Mutating a minibinder against Trichuris major sperm protein

Target, major sperm protein from Trichuris: MANFAADERDLLNMVNIYCKKLKFKPSYNVSRREFIRLTNPTDRMIGFKVKTTRLQQLYTNPPYGVLKPKRGIYVQVGFKKLLGDFDLKPDRLTVCLCIVPYSKENMKPSTFWKTCTPSIVRNFTIEVEYDPAIEGTPPAREPPPPPPPPTGPPKKIKEEEEDEEEASE

Starting binder: NLKDKGKVQPNLTDEQFEEDKKYALELSELLAKKYKDDEEKYNKKIRGMQTYSVSDLKELIKYYKSQ

Structure prediction before any mutation:
Amino acid sequence: MANFAADERDLLNMVNIYCKKLKFKPSYNVSRREFIRLTNPTDRMIGFKVKTTRLQQLYTNPPYGVLKPKRGIYVQVGFKKLLGDFDLKPDRLTVCLCIVPYSKENMKPSTFWKTCTPSIVRNFTIEVEYDPAIEGTPPAREPPPPPPPPTGPPKKIKEEEEDEEEASE
Amino acid sequence: NLKDKGKVQPNLTDEQFEEDKKYALELSELLAKKYKDDEEKYNKKIRGMQTYSVSDLKELIKYYKSQ
Repeated sequence: MANFAADERDLLNMVNIYCKKLKFKPSYNVSRREFIRLTNPTDRMIGFKVKTTRLQQLYTNPPYGVLKPKRGIYVQVGFKKLLGDFDLKPDRLTVCLCIVPYSKENMKPSTFWKTCTPSIVRNFTIEVEYDPAIEGTPPAREPPPPPPPPTGPPKKIKEEEEDEEEASE
Repeated sequence: NLKDKGKVQPNLTDEQFEEDKKYALELSELLAKKYKDDEEKYNKKIRGMQTYSVSDLKELIKYYKSQ
């Protein structure tokens, strides 16, 4: 195992991530929001990216970025209001951390995450649980479209009606 | 030493985090009410607060309450 890789892993392990668990009350009426916080006690610039097990429902803002030396950051966790059936199975957020190379510290965070693939990553899992007492009720289902008219040949009827309208003019 | 005088404390106790988070949540609620019809502007304001100290959060809470 390379000593350089072990050193970077030790630095990444110094980053504190608050909190280790989130709980949301699902709602058909409102979106829910929470915060986590990352703190970087190191002298290195730390890249972060957040993955979610339920992309369409559970997200973070920002979903990725860079954390300057000696700084902390709040990352908002959003849970969208429900539109349909919701599975109460727990979810996870995974905070992925990397060291930003010195040569790339002046990059915009969006450019860094789009163009670079860091070789050493620390992953930290935040558990997300759901209150089974879901707030509100689902929106009414759209009624199914009415069945088509009986299977007859409608084209002749339509053409006869058109010809009659033209003839009366 | 510099940690004591001019920089955001990078490490919090769990109790400090829970206390500080109350201010971030309160500000986000005020922003959600003000920008309820403009999700993109809401998200931009949330990103703008992300490096703020507790003192900054408290000042912004006062500002948005006066709006």

All structures and outcomes here are computed, with each mutation's effect inferred from a predicted interface rather than measured.

1. Should we worry about binding with K3R/F17L/R47A? Prediction: Yes, it worsens. The binder's F17, in helix 1, lies against target Y18, C19, I36 and R37, and its R47, in helix 2, meets target N61; K3 has no lasting contact. The variant cannot be placed reliably. Losing the broad aromatic ring may matter, but no mutation is isolated.

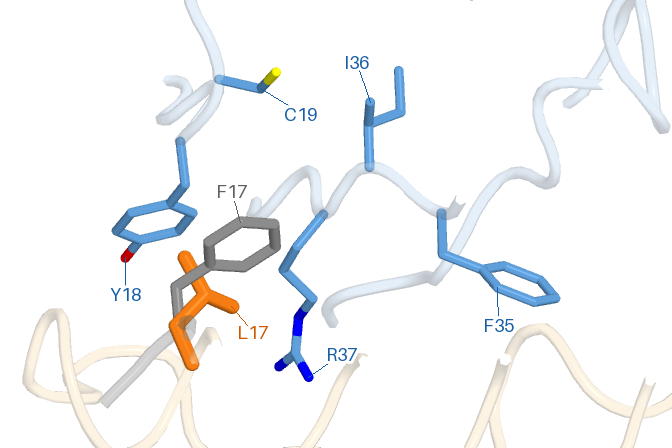
F17L near target Y18, I36 and R37, with the old side chain gray, the new one orange and target residues blue. These views use one predicted model apiece and draw its polar contacts as dashes; the text goes by what most predictions agree on, which may be fewer bonds.

2. What is the net effect of L12M/R47Y on binding? Prediction: Essentially none. Like leucine, the binder's M12 rests on target Y18 and hydrogen-bonds to it through the backbone, which needs no particular side chain. Binder position 47 trades target N61 for P62. The starting design remains the running best.

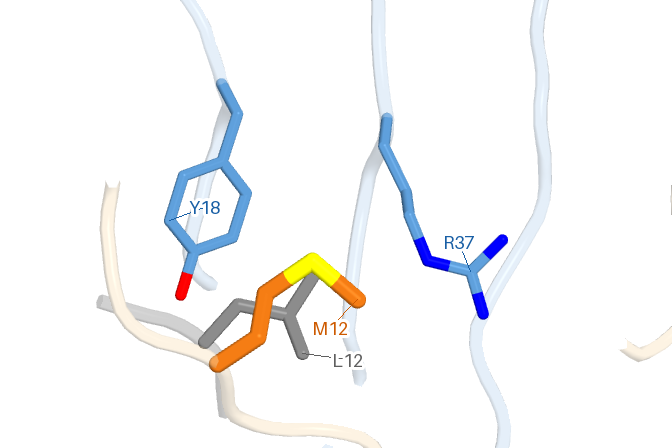
L12M beside target Y18 and R37.

3. Does L12H/Y52F improve, impair or maintain binding? Prediction: It likely maintains it. The binder's H12 loses steady contact with target Y18, while its F17 gains target Y74. Binder loop position 52 only grazed the target and now has no lasting contact. Position 12 appears tolerant, and neither mutation is kept.

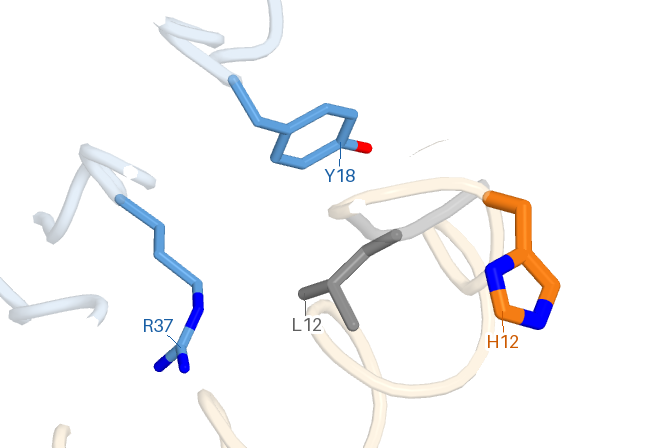
L12H beside target Y18 and R37.

4. How does P10I/D56V affect recognition of the target? Prediction: Recognition improves, and this becomes the running best. The binder's I10 keeps proline's contacts with target T39 and P41, adding packing on K70 and a backbone hydrogen bond to Y18. Replacing proline frees a backbone NH and may let the loop settle better. Binder position 56, in helix 3, makes no steady contact either way, though it could contribute indirectly.

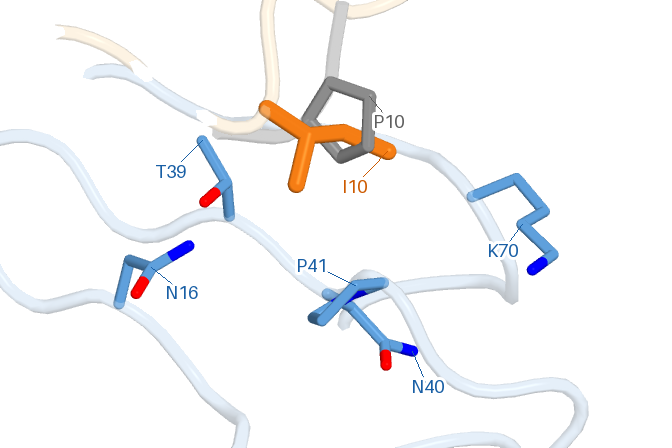
P10I among target T39, P41 and K70.

5. Is I10V/L25S/R47H cause for concern? Prediction: Yes, binding weakens. The binder's L25, in helix 1, covers target E34 and F35, whereas small, polar serine only brushes F35. Binder V10 loses the backbone bond to target Y18 but reaches R71, and binder H47 hydrogen-bonds to target N61. The lost hydrophobic cover may outweigh such gains.

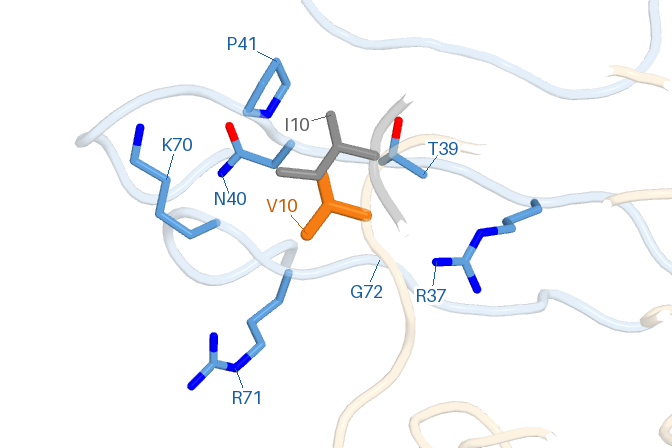
I10V near target T39, P41, K70 and R71.

6. On balance, what does F17Y/R47I/T51V do to binding? Prediction: It brings a net loss. The binder's Y17 hydrogen-bonds to the backbone of target F35 but gives up packing on C19 and I36. Binder positions 47 and 51 remain marginal, while K21 and Q50 lose packing on target F35 and P62, respectively. Accommodating the hydroxyl may disturb the fit.

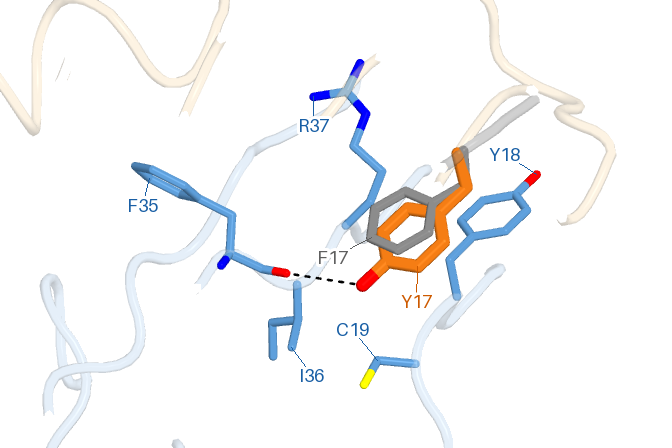
F17Y among target Y18, F35, I36 and R37.

7. Will T13F/Y42D/N43S help, hurt or preserve binding? Prediction: It likely hurts greatly. In binder helix 2, Y42 lies on target R33 and hydrogen-bonds to R33 and Q76, while N43 makes a backbone bond to target N61. Binder T13 is peripheral. No dependable binding arrangement emerges, perhaps because aspartate, despite a charge suited to arginine, lacks tyrosine's reach and flat surface.

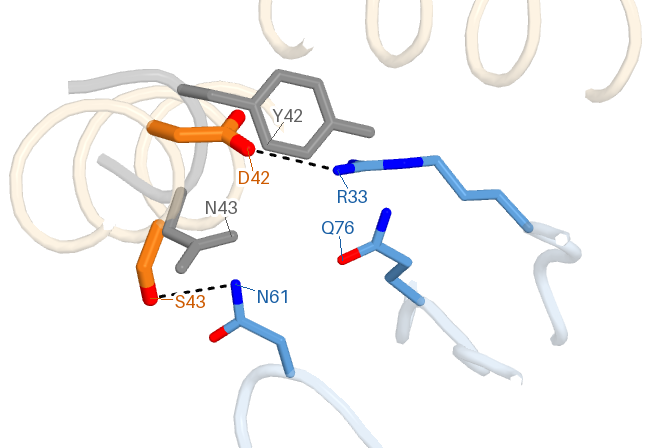
Y42D/N43S near target R33, N61 and Q76.

8. How well is the target recognised after V8Y/Q50W? Prediction: Recognition suffers. The binder's loop residue Q50 touches target P62, I73 and Y74 and hydrogen-bonds to the backbone of N61. Tryptophan retains only I73 packing and the backbone pairing with Y74, so it may be too bulky. Binder Y8 loses valine's faint contact with target R37.

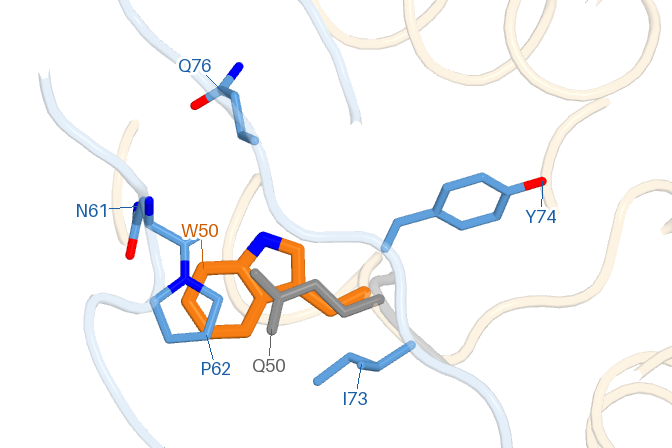
Q50W near target N61, P62, I73 and Y74.

9. Should V8T/L25A worry us? Prediction: Yes, binding declines. The binder's T8 gains target R71 and G72, and its S28 bonds to target Q76, but its A25 scarcely reaches target F35. Both variants that shrink position 25 fare worse, suggesting that leucine's bulk is useful, although each carries other mutations.

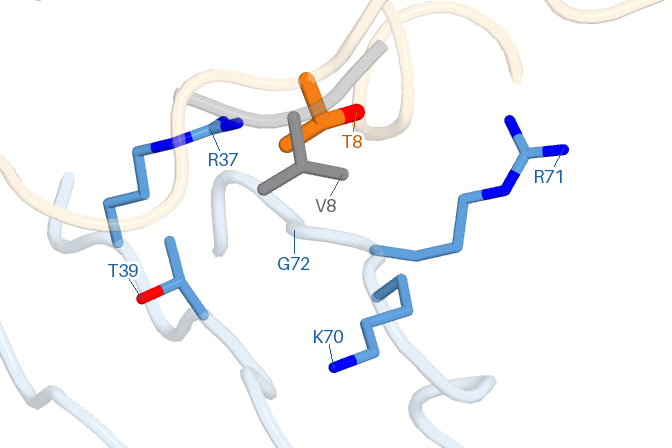
V8T near target R37, R71 and G72.

10. What is the overall effect of F17L/Y42K? Prediction: A large loss in binding. The binder gives up the rings that meet target Y18 and R33, and no reliable placement is found. Lysine would also put positive charge beside target R33. Both mutations fall at positions changed in earlier losing candidates, so their shares are unclear.

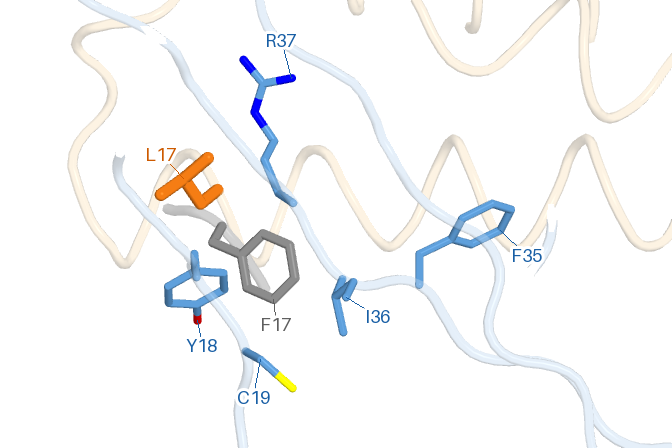
F17L near target Y18, C19, I36 and R37.

11. Does K21F/Y42Q strengthen, weaken or maintain binding? Prediction: It likely weakens it sharply. The binder's K21, in helix 1, rests on target F35 and forms a salt bridge with E34, which phenylalanine cannot make. The complex is too uncertain to read. Every candidate replacing binder Y42 fares far worse, implicating that tyrosine without isolating it.

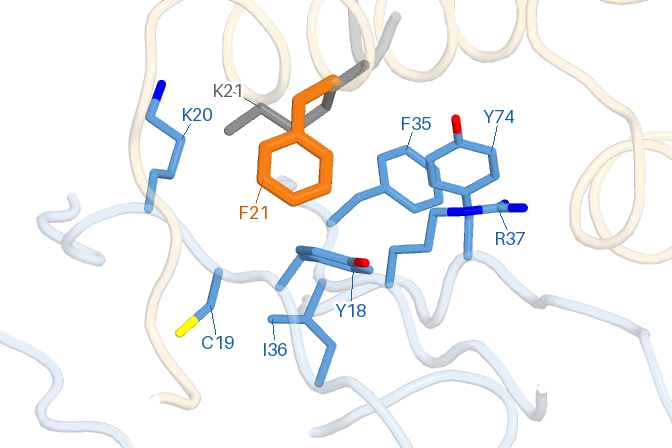
K21F near target F35, I36 and Y74.

12. What happens to recognition with A24V/Q50L? Prediction: It improves greatly, giving a new running best. The binder's V24, in helix 1, presents more hydrophobic surface to the same target residues, F35 and Y74. Binder L50 drops glutamine's bond to target N61 but adds F35 packing, keeping P62, I73 and the backbone pairing with Y74. Together they plausibly bury this exposed aromatic patch more fully.

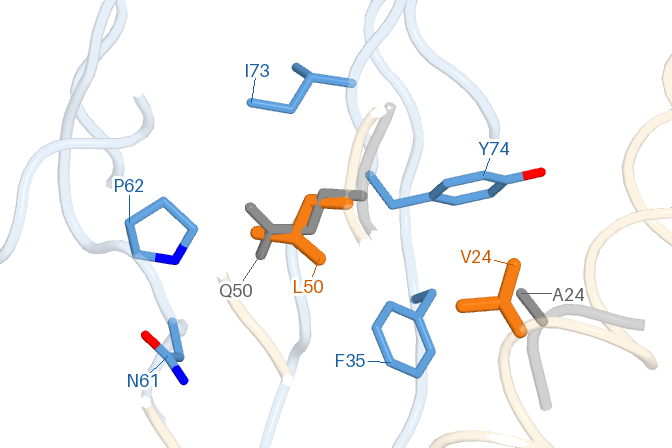
Q50L/A24V around target F35, P62, I73 and Y74.

13. Need we worry about V8M/L12Y/R47K? Prediction: No, binding looks about the same. The binder's Y12 keeps target Y18 and adds R37, while its M8 has no steady contact. Binder K47 loses arginine's bond to target N61 and salt bridge with E165, and binder I10 loses its hold on target T39, P41 and K70. The contacts do not explain why this costs so little. The running best stays.

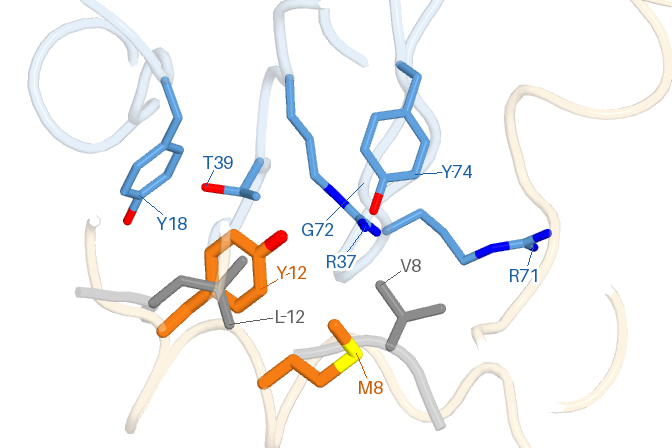
L12Y/V8M near target Y18, R37 and R71.

14. What net change comes with I46Q/T51E? Prediction: A steep loss in binding. The binder's I46, in helix 2, rests on target Q76, and its loop residue T51 on target I73 and E169. The variant has no trustworthy placement. Added polarity at 46, or repulsion between binder E51 and target E169, could be responsible.

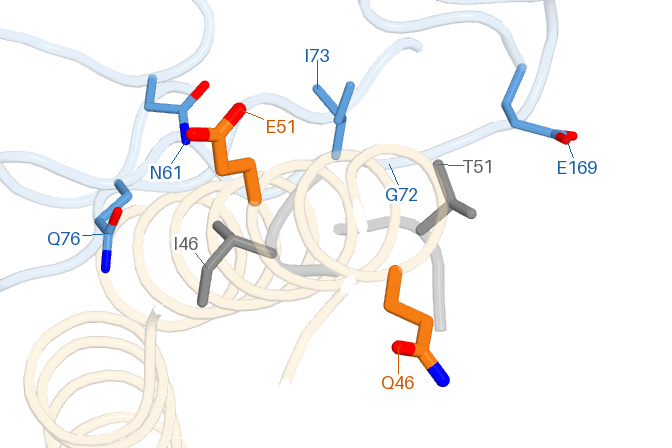
I46Q/T51E laid onto the earlier design's pose, near target I73, Q76 and E169.

15. Is K3R/L50H likely to improve, impair or maintain binding? Prediction: It likely impairs it severely. Binder position 3 has no steady contact before or after. The binder's H50 retains only target I73, losing F35, P62 and Y74, including the backbone pairing. A polar ring appears poorly suited to this hydrophobic site.

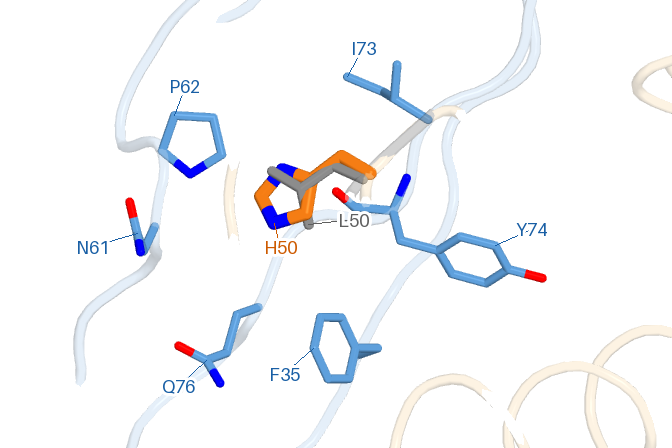
L50H near target F35, P62, I73 and Y74.

16. How does I46V/L50I/Y52G affect recognition? Prediction: It looks essentially the same. The binder's I50 preserves the pairing with target Y74 and loses F35, which binder V46 picks up. Position 52 stays without steady contact. Similar aliphatic side chains seem able to share the job, but the running best is unchanged.

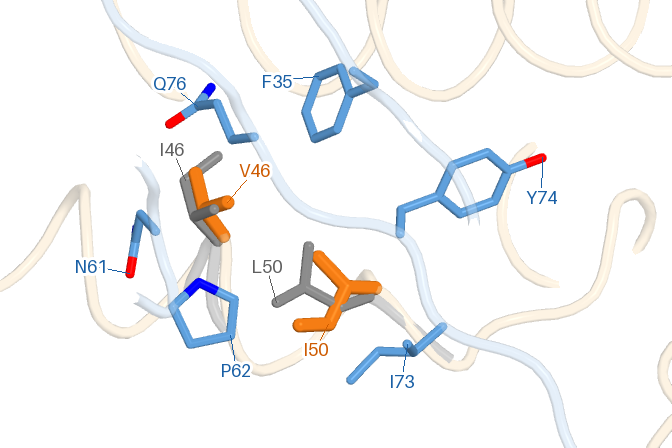
L50I/I46V around target F35, Y74 and Q76.

17. Is V8I/E29L/K44R a worry for binding? Prediction: No, it improves, and all three mutations are kept. The binder's I8 only skims target R37 and G72, while its L29 and R44, in helices 1 and 2, make no steady contact. Elsewhere, binder I10 and E39 gain hydrogen bonds to target N16 and Y59, respectively, though some packing is lost. The benefit may be indirect; the mutated residues' contacts do not explain it.

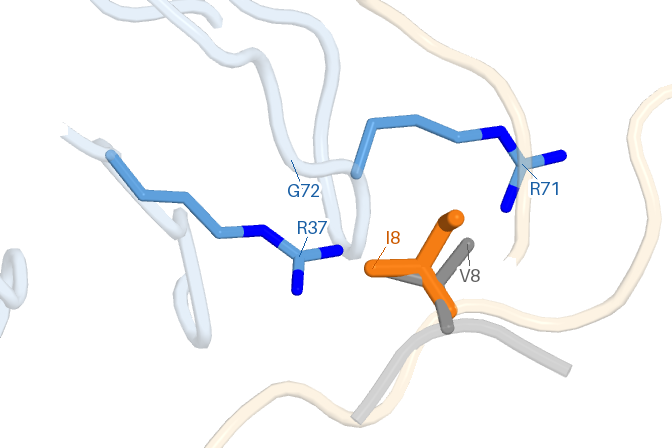
V8I near target R37, R71 and G72.

The best design overall is candidate 17, carrying V8I/P10I/A24V/E29L/K44R/Q50L/D56V. It has a confidently modelled interface and is predicted to bind far better than the start.

Final binder: NLKDKGKIQINLTDEQFEEDKKYVLELSLLLAKKYKDDEEKYNRKIRGMLTYSVSVLKELIKYYKSQ

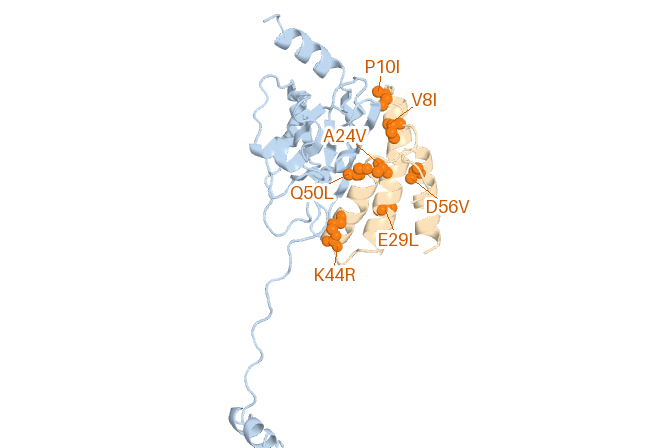
The final complex, with the target pale blue, the binder pale orange and side chains that differ from the start as orange spheres.

The predictions favor hydrophobic cover over the target's F35 and Y74: valine at binder position 24, leucine at 25, and leucine or isoleucine at 50, whose backbone pairs with Y74. They also favor keeping binder F17 against target Y18, I36 and R37, binder K21 beside target E34, and binder Y42 at target R33 and Q76. Isoleucine at binder position 10 suits the site by target T39 and P41, position 46 is best kept aliphatic, and positions 12 and 52 seem forgiving.

They argue against shrinking binder L25, replacing F17 or Y42, putting tryptophan or histidine at 50, and combining glutamine at 46 with glutamate at 51. Since every candidate combines mutations, these preferences remain inferences.